The target is a UspA domain-containing protein from Chlorellaceae, possibly just one domain of it. The site is a β-strand near its C-terminus, together with the neighbouring helices and loops.

Target sequence: MGSSETAFAHVVLAILDTSKGFTSASLQAVQAAAKLTVLFVDDASVEGSQLDSKVGKVKSELEGKALPEVAFAEETVPYGDGKTSVALGEVAEAVDADVLVLSSAEVHAHRLDANLLAEFVPCAVLILP

Starting 78-residue minibinder: SPVSAEVYVNENGNLVIELDGYVLTLVGIDPEKARIVFVDGDDITVYSFPPFDYDELTIDEDDVVIIINIERWRRRRR

The two are predicted to dock like this:
Amino acid sequence: MGSSETAFAHVVLAILDTSKGFTSASLQAVQAAAKLTVLFVDDASVEGSQLDSKVGKVKSELEGKALPEVAFAEETVPYGDGKTSVALGEVAEAVDADVLVLSSAEVHAHRLDANLLAEFVPCAVLILP
Amino acid sequence: SPVSAEVYVNENGNLVIELDGYVLTLVGIDPEKARIVFVDGDDITVYSFPPFDYDELTIDEDDVVIIINIERWRRRRR
Repeated sequence: MGSSETAFAHVVLAILDTSKGFTSASLQAVQAAAKLTVLFVDDASVEGSQLDSKVGKVKSELEGKALPEVAFAEETVPYGDGKTSVALGEVAEAVDADVLVLSSAEVHAHRLDANLLAEFVPCAVLILP
Repeated sequence: SPVSAEVYVNENGNLVIELDGYVLTLVGIDPEKARIVFVDGDDITVYSFPPFDYDELTIDEDDVVIIINIERWRRRRR
């Protein structure tokens, strides 16, 4: 389909746990995007700014990829009791995301709840290995 | 269903999702590892390849899940 009405115009890739790294499957899924926002989702109970380090790590992983314009953002949310999933819905709406991309590891670790994501996220949610 | 949605594998082996006139072709995703979930209020529809006949839910680390809330999708596309 050669239509300009693709659902991937603005993709937000949300990263909750940077210690586990960045799945390459997520990068392949976002190549059709016109804009990519890499969103770090930090636990409000944890202090300290490590944004430059996290951005540097992600930029290193993106080096050499055919990607669209990339923006970086950071959001601090209370973790626990499904609050992270609800907050992602609020962020996706605020940044006008068309697709929210998440690692399946976050769902398997119960940091994100698929039912709450479905209820509150106003765009497509793509959960990748 | 009030949703105009189709999910299929095209001639190139790619998973395609058509929803309300929009077409999403998912390149590089193995359709046999994909679960597409449409949520419309209390109604949940799941597509899988091979189709849904599994009594047990097997969610491997390789699985891809795409979730679309129809009511919210339509609100943002208007």

All structures and outcomes here come from computation, and none is an experimental measurement.

At the start, the binder's sixth strand pairs with the target's strand through backbone hydrogen bonds, Val65 to target Ile127 and Ile67 to target Val125. Binder Val64, Ile66 and Ile68 rest on target Leu128, Leu126 and Ala124, respectively. Further along, binder Arg76 and Arg77 form salt bridges with target Asp96 and Asp98. Each round is compared with the baseline, meaning the best design so far.

If I66R is introduced, binding is predicted to weaken sharply. Binder Ile66 lies against target Leu126, whereas the arginine variant has no reliable bound arrangement. The likely problem is burying a charge against a hydrocarbon surface that cannot replace its water.

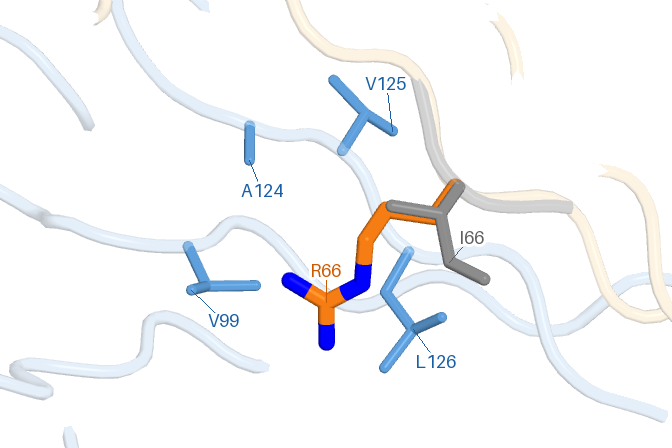
I66R near target Ala124, Val125 and Leu126, with the old side chain gray, the new one orange and target residues blue. The close-ups each come from a single predicted structure, whose polar contacts are dashed; some don't hold up in repeat predictions, and the text doesn't count them.

With D62I, the binder appears to bind less tightly in the model. The loop aspartate only grazes target Pro129, and isoleucine finds no lasting partner. The binder shifts, losing the hydrogen bonds from its Asn69 and Arg72 to the target backbone, so the effect may be indirect, through loop shape.

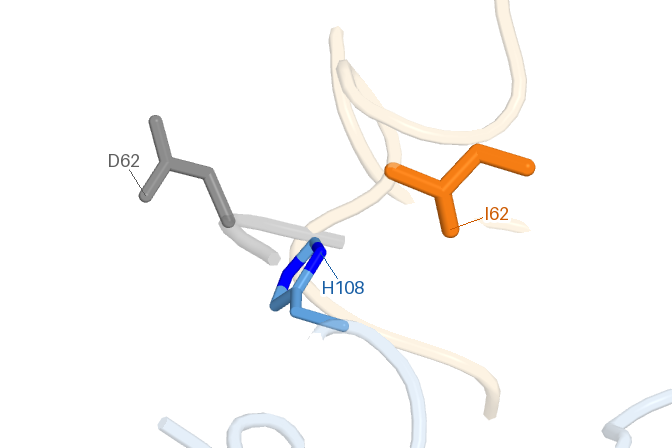
D62I near target His108, with the old binder laid onto the new pose.

The L24V/V64M/I67D combination severely compromises predicted affinity, and the complex can no longer be modelled with confidence. Binder Val64 and Ile67 had covered target Leu128 and Ala118. Aspartate is a plausible culprit, being charged and a poor strand former, but the three substitutions cannot be separated.

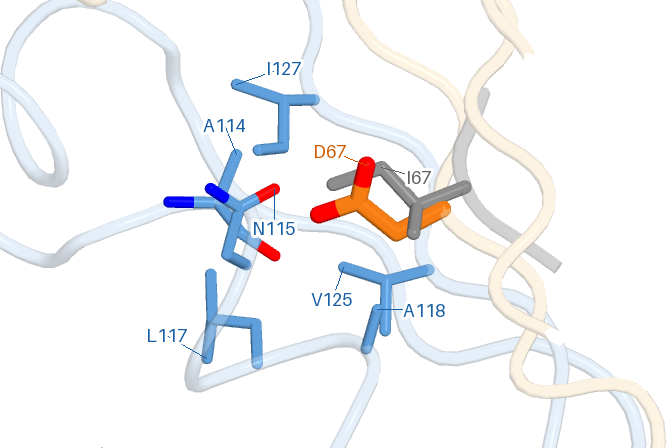
I67D among target Ala114, Ala118, Val125 and Ile127.

Engineered into the baseline, I66L tightens predicted binding and is kept. Leucine sits on target Leu126 as isoleucine did, while binder Tyr22, Leu57 and Ile59 gain contact with target Ala7, Ala114 and Ile127, respectively. Moving the side chain's branch point outward probably lets the two surfaces settle together better.

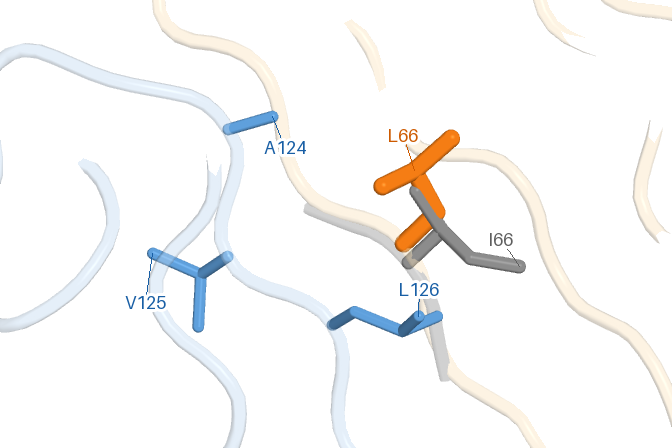
I66L beside target Ala124, Val125 and Leu126.

If L26F/G28A/D60E goes in next, binding is expected to stay about the same, so the baseline stands. The phenylalanine reaches target Ala7 and Phe8, the alanine meets target Phe8 and Ala29, and the glutamate stays peripheral. However, binder Tyr22 and Leu24 lose their hold on that Ala7/Phe8 patch and Arg77 loses its salt bridge, so gains and losses may cancel.

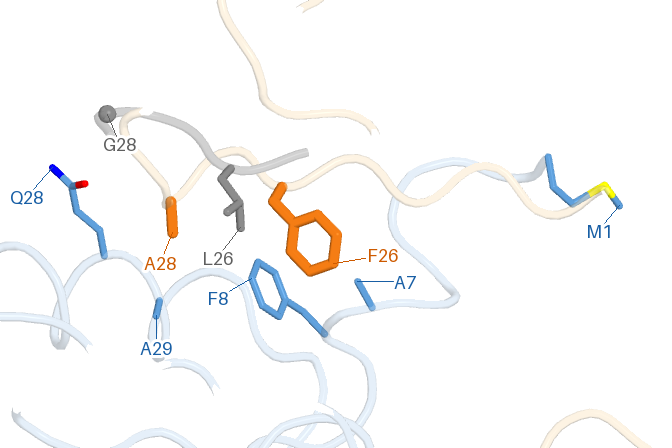
L26F and G28A near target Ala7, Phe8, Gln28 and Ala29.

With V23T/L24I/L57I, the binder appears to bind more tightly in the model, and all three are carried forward. Binder Ile24 covers target Ala7 as well as Phe8, where leucine touched only Phe8. Binder Thr23 hardly meets the target, and Ile57 stays on target Ala114. The broader nonpolar contact may help, though no single substitution can take the credit.

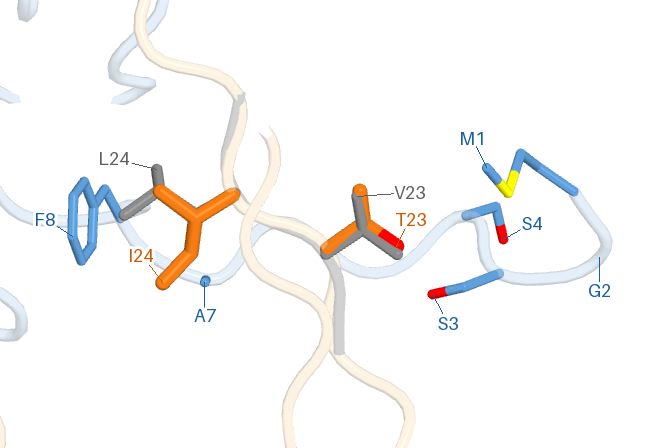
L24I and V23T near target Ser4, Ala7 and Phe8.

The Y8W/E61L/R76F combination lowers predicted affinity. Binder Trp8 stays off the interface, and Leu61 adds packing on target Ser104 and His108. Binder Phe76 touches several target residues but gives up arginine's salt bridges to target Asp96 and Asp98. An aromatic ring is probably poor compensation on such an acidic patch.

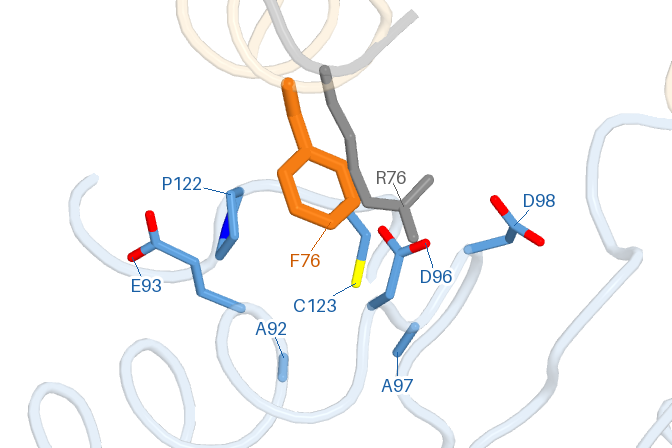
R76F facing target Glu93, Asp96, Asp98 and Pro122.

Engineered into the baseline, V27M/I57M/I67Y greatly loosens predicted binding. Binder Met27 remains marginal, and Met57 drops the contact with target Ala114. Binder Tyr67 keeps the strand pairing but lies on target Ala114 and Ile127 instead of Ala118. The longer side chains may fit this surface poorly.

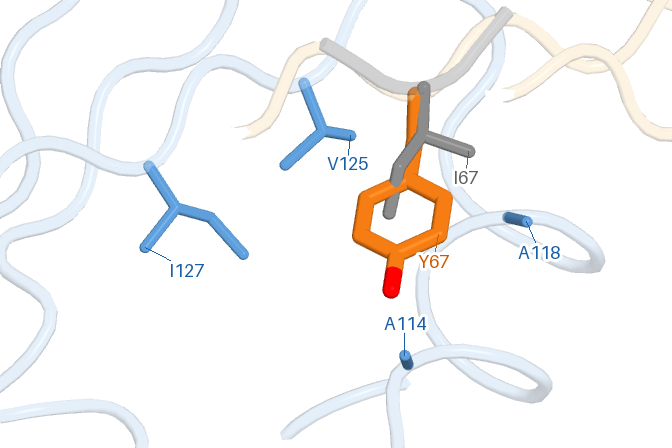
I67Y among target Ala114, Ala118, Val125 and Ile127.

If K33L is introduced, binding is predicted to weaken. Neither side chain in this binder loop has a steady partner on the target. Elsewhere, binder Ile68 leaves target Ala124 and Glu61 gains target His108, which does little to explain the result.

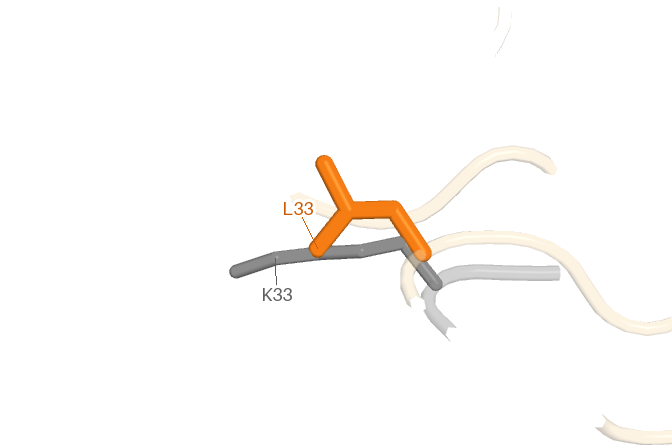
K33L, with no target residue close enough to draw.

With E56K, the modelled binder appears to bind less tightly. This charge reversal also lies away from the interface. Binder Arg76 stops packing against target Asp98, but the contacts offer no clear link between the two.

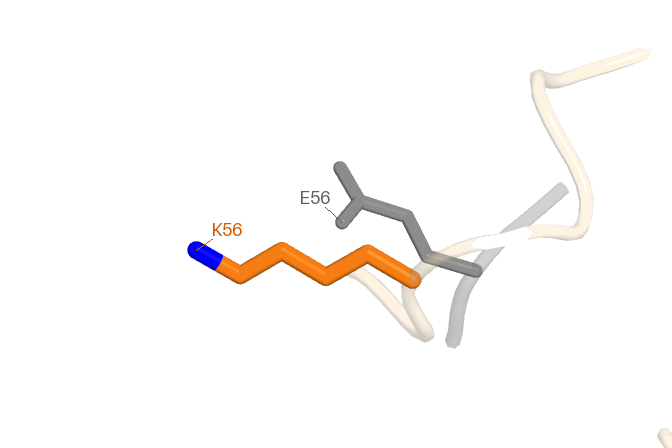
E56K, with no target residue within drawing distance.

The I57V/E61L/R76N combination badly compromises predicted affinity. Binder Val57 still meets target Ala114, and Leu61 spreads over target Ser104, Ala105 and His108. The short, neutral Asn76 reaches only target Pro122, forfeiting both salt bridges and the hydrogen bonds to the target backbone. That again suggests arginine matters, although it is not changed alone.

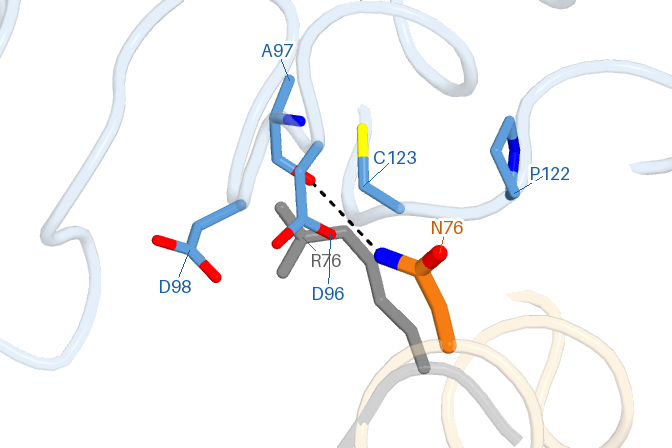
R76N near target Asp96, Asp98 and Pro122.

Engineered into the baseline, I57E/I59L/D60N loosens predicted binding by a wide margin. Binder Ile57 had touched target Ala114, and Ile59 had nestled among target Val107, Ala114 and Ile127. None of the three new residues holds a steady contact, so this loop seems to have lost its hydrophobic anchor.

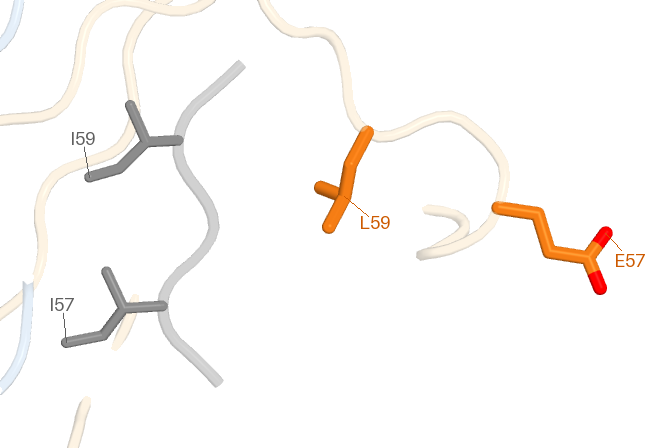
I59L and I57E, with the old binder laid onto the new pose and no target residue near enough to draw.

If I24Q is introduced, binding is expected to weaken. Glutamine still lies on target Ala7 and Phe8 and even adds a hydrogen bond to the Phe8 backbone, while binder Val39 loses target Ala118. The new bond may not repay the cost of stripping water from an amide in a nonpolar spot.

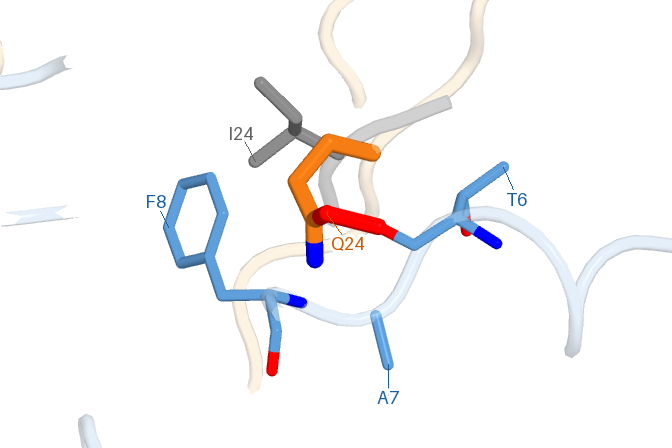
I24Q beside target Thr6, Ala7 and Phe8.

With I57S/V64E/L66K, the binder appears to bind far less tightly, and the model finds no dependable placement for it. Hydrophobic contacts with target Ala114, Leu128 and Leu126 are all exchanged for polar or charged groups at once. Lysine at binder position 66 probably suffers as arginine did.

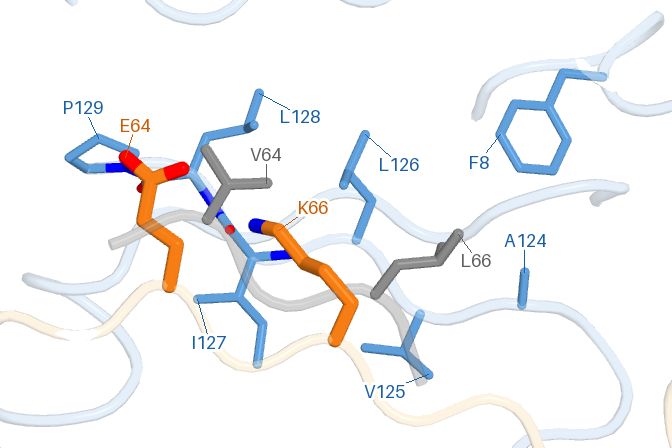
L66K and V64E near target Phe8, Leu126 and Leu128, with the variant laid onto the earlier design's pose.

The I57V substitution on its own reduces predicted affinity. Valine keeps the contact with target Ala114, and a few contacts even appear elsewhere, so the cause is not obvious. Being one carbon smaller, it may fill the space less well. The drop is milder than with I57V/E61L/R76N, implying that the other two together added to that loss.

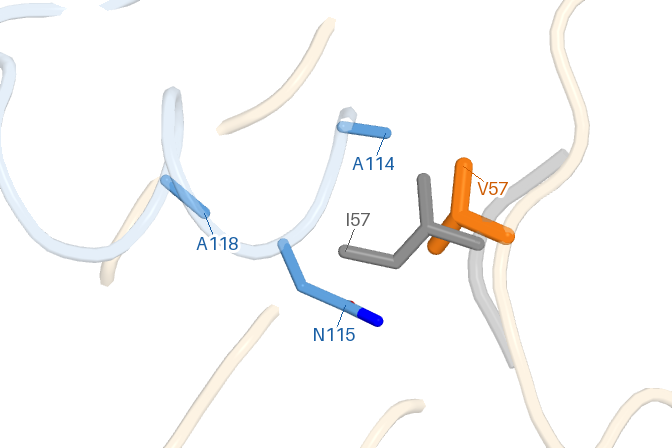
I57V near target Ala114, Asn115 and Ala118.

Engineered into the baseline, Y22R markedly loosens predicted binding. Binder Tyr22 hydrogen-bonds to target Glu5, whereas arginine merely brushes target Ala7. Binder Ile59, Arg76 and Arg77 each lose a contact too, suggesting that the ring helps seat the binder. A nearby acid is no guarantee that arginine will form a salt bridge.

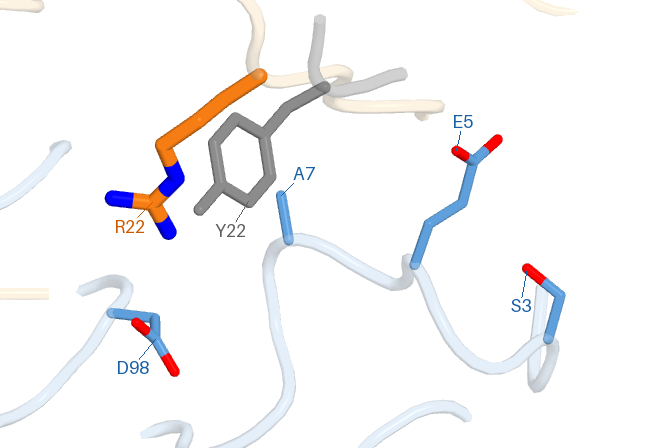
Y22R near target Glu5, Ala7 and Asp98.

If I59L/I67E/R77L is introduced, binding is predicted to weaken greatly. Binder Leu59 only skims the patch that isoleucine occupied. Binder Glu67 keeps its backbone pairing but leaves target Ala118, and Leu77 loses the salt bridge to target Asp98 and the hydrogen bond to target Ala7. Any of these could contribute.

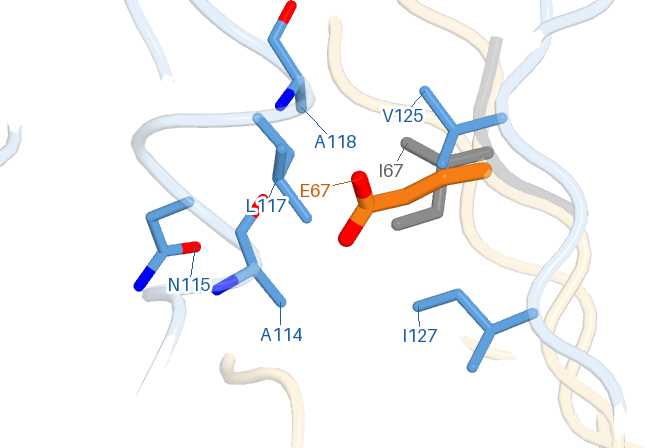
I67E among target Ala114, Ala118, Val125 and Ile127.

With I59V/R72Y/R77H, the modelled binder appears to bind more tightly, and this becomes the baseline. Binder Val59 packs on target Ser104, Val107 and Ile127 and makes a backbone hydrogen bond to target His108. Binder Tyr72 keeps arginine's bond to the target Glu119 backbone and lies across target Val121 and Pro122, while Leu66 now reaches target Phe8. Binder His77 gives up the salt bridge to target Asp98, so that bridge looks dispensable here. Which substitution drives the gain is unresolved.

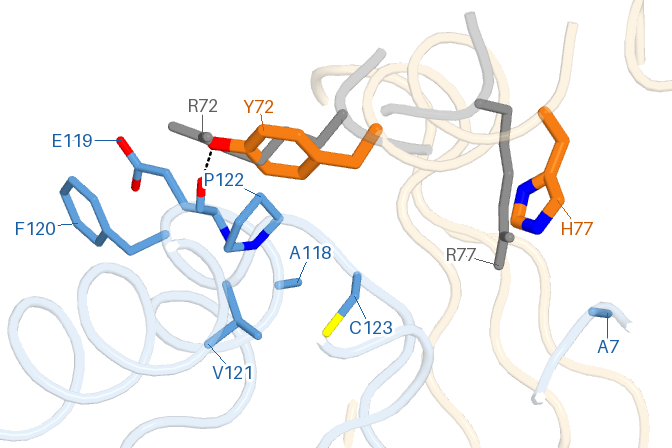
R72Y and R77H near target Ala7, Glu119, Val121 and Pro122.

The L66R substitution severely compromises predicted affinity. Arginine still lies against target Phe8 and Leu126, but binder Ile24 loses target Ala7 and Phe8. As with I66R, the likely cost is a charge in hydrophobic surroundings, even though this time the complex holds together.

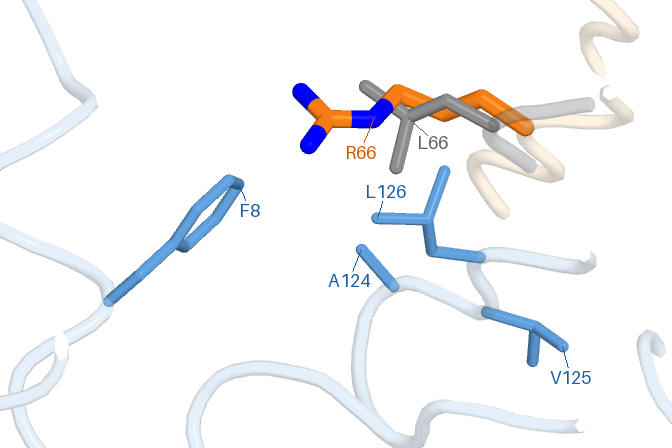
L66R against target Phe8 and Leu126.

The best design overall carries V23T/L24I/L57I/I59V/I66L/R72Y/R77H. It has a confidently modelled interface and is predicted to bind far better than the start.

Final sequence: SPVSAEVYVNENGNLVIELDGYTITLVGIDPEKARIVFVDGDDITVYSFPPFDYDEITVDEDDVVLIINIEYWRRRHR

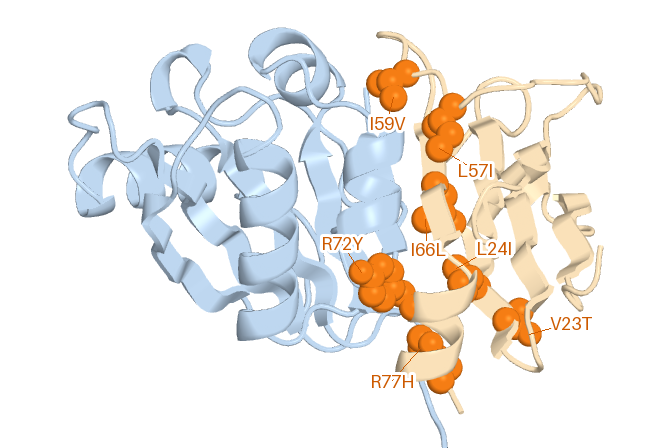
The whole final complex, with the target pale blue, the binder pale orange and side chains that differ from the start as orange spheres.

For this target, the predictions favor a binder strand paired with target Val125 and Ile127 and lined with aliphatic side chains: Val64 on target Leu128, Leu66 on target Phe8 and Leu126, and Ile67 on target Ala118. Leucine at binder position 66 is the one gain traced to a single substitution. Beside the strand, they favor β-branched hydrophobics, with binder Ile24 on target Ala7 and Phe8, Ile57 on target Ala114, and Val59 near target Val107 and Ile127. At the edges, keep binder Tyr22 by target Glu5 and Arg76 between target Asp96 and Asp98. Binder Tyr72 over target Pro122 also fits, though it is only tested in combination.

Avoid charge on the binder's pairing strand, above all at position 66, along with a polar residue at 24 or a smaller one at 57. Variants with leucine at 59 or without Arg76 also fare poorly, though always alongside other substitutions. Even binder positions with little or no target contact, such as 33, 56 and 62, cannot be assumed free to change.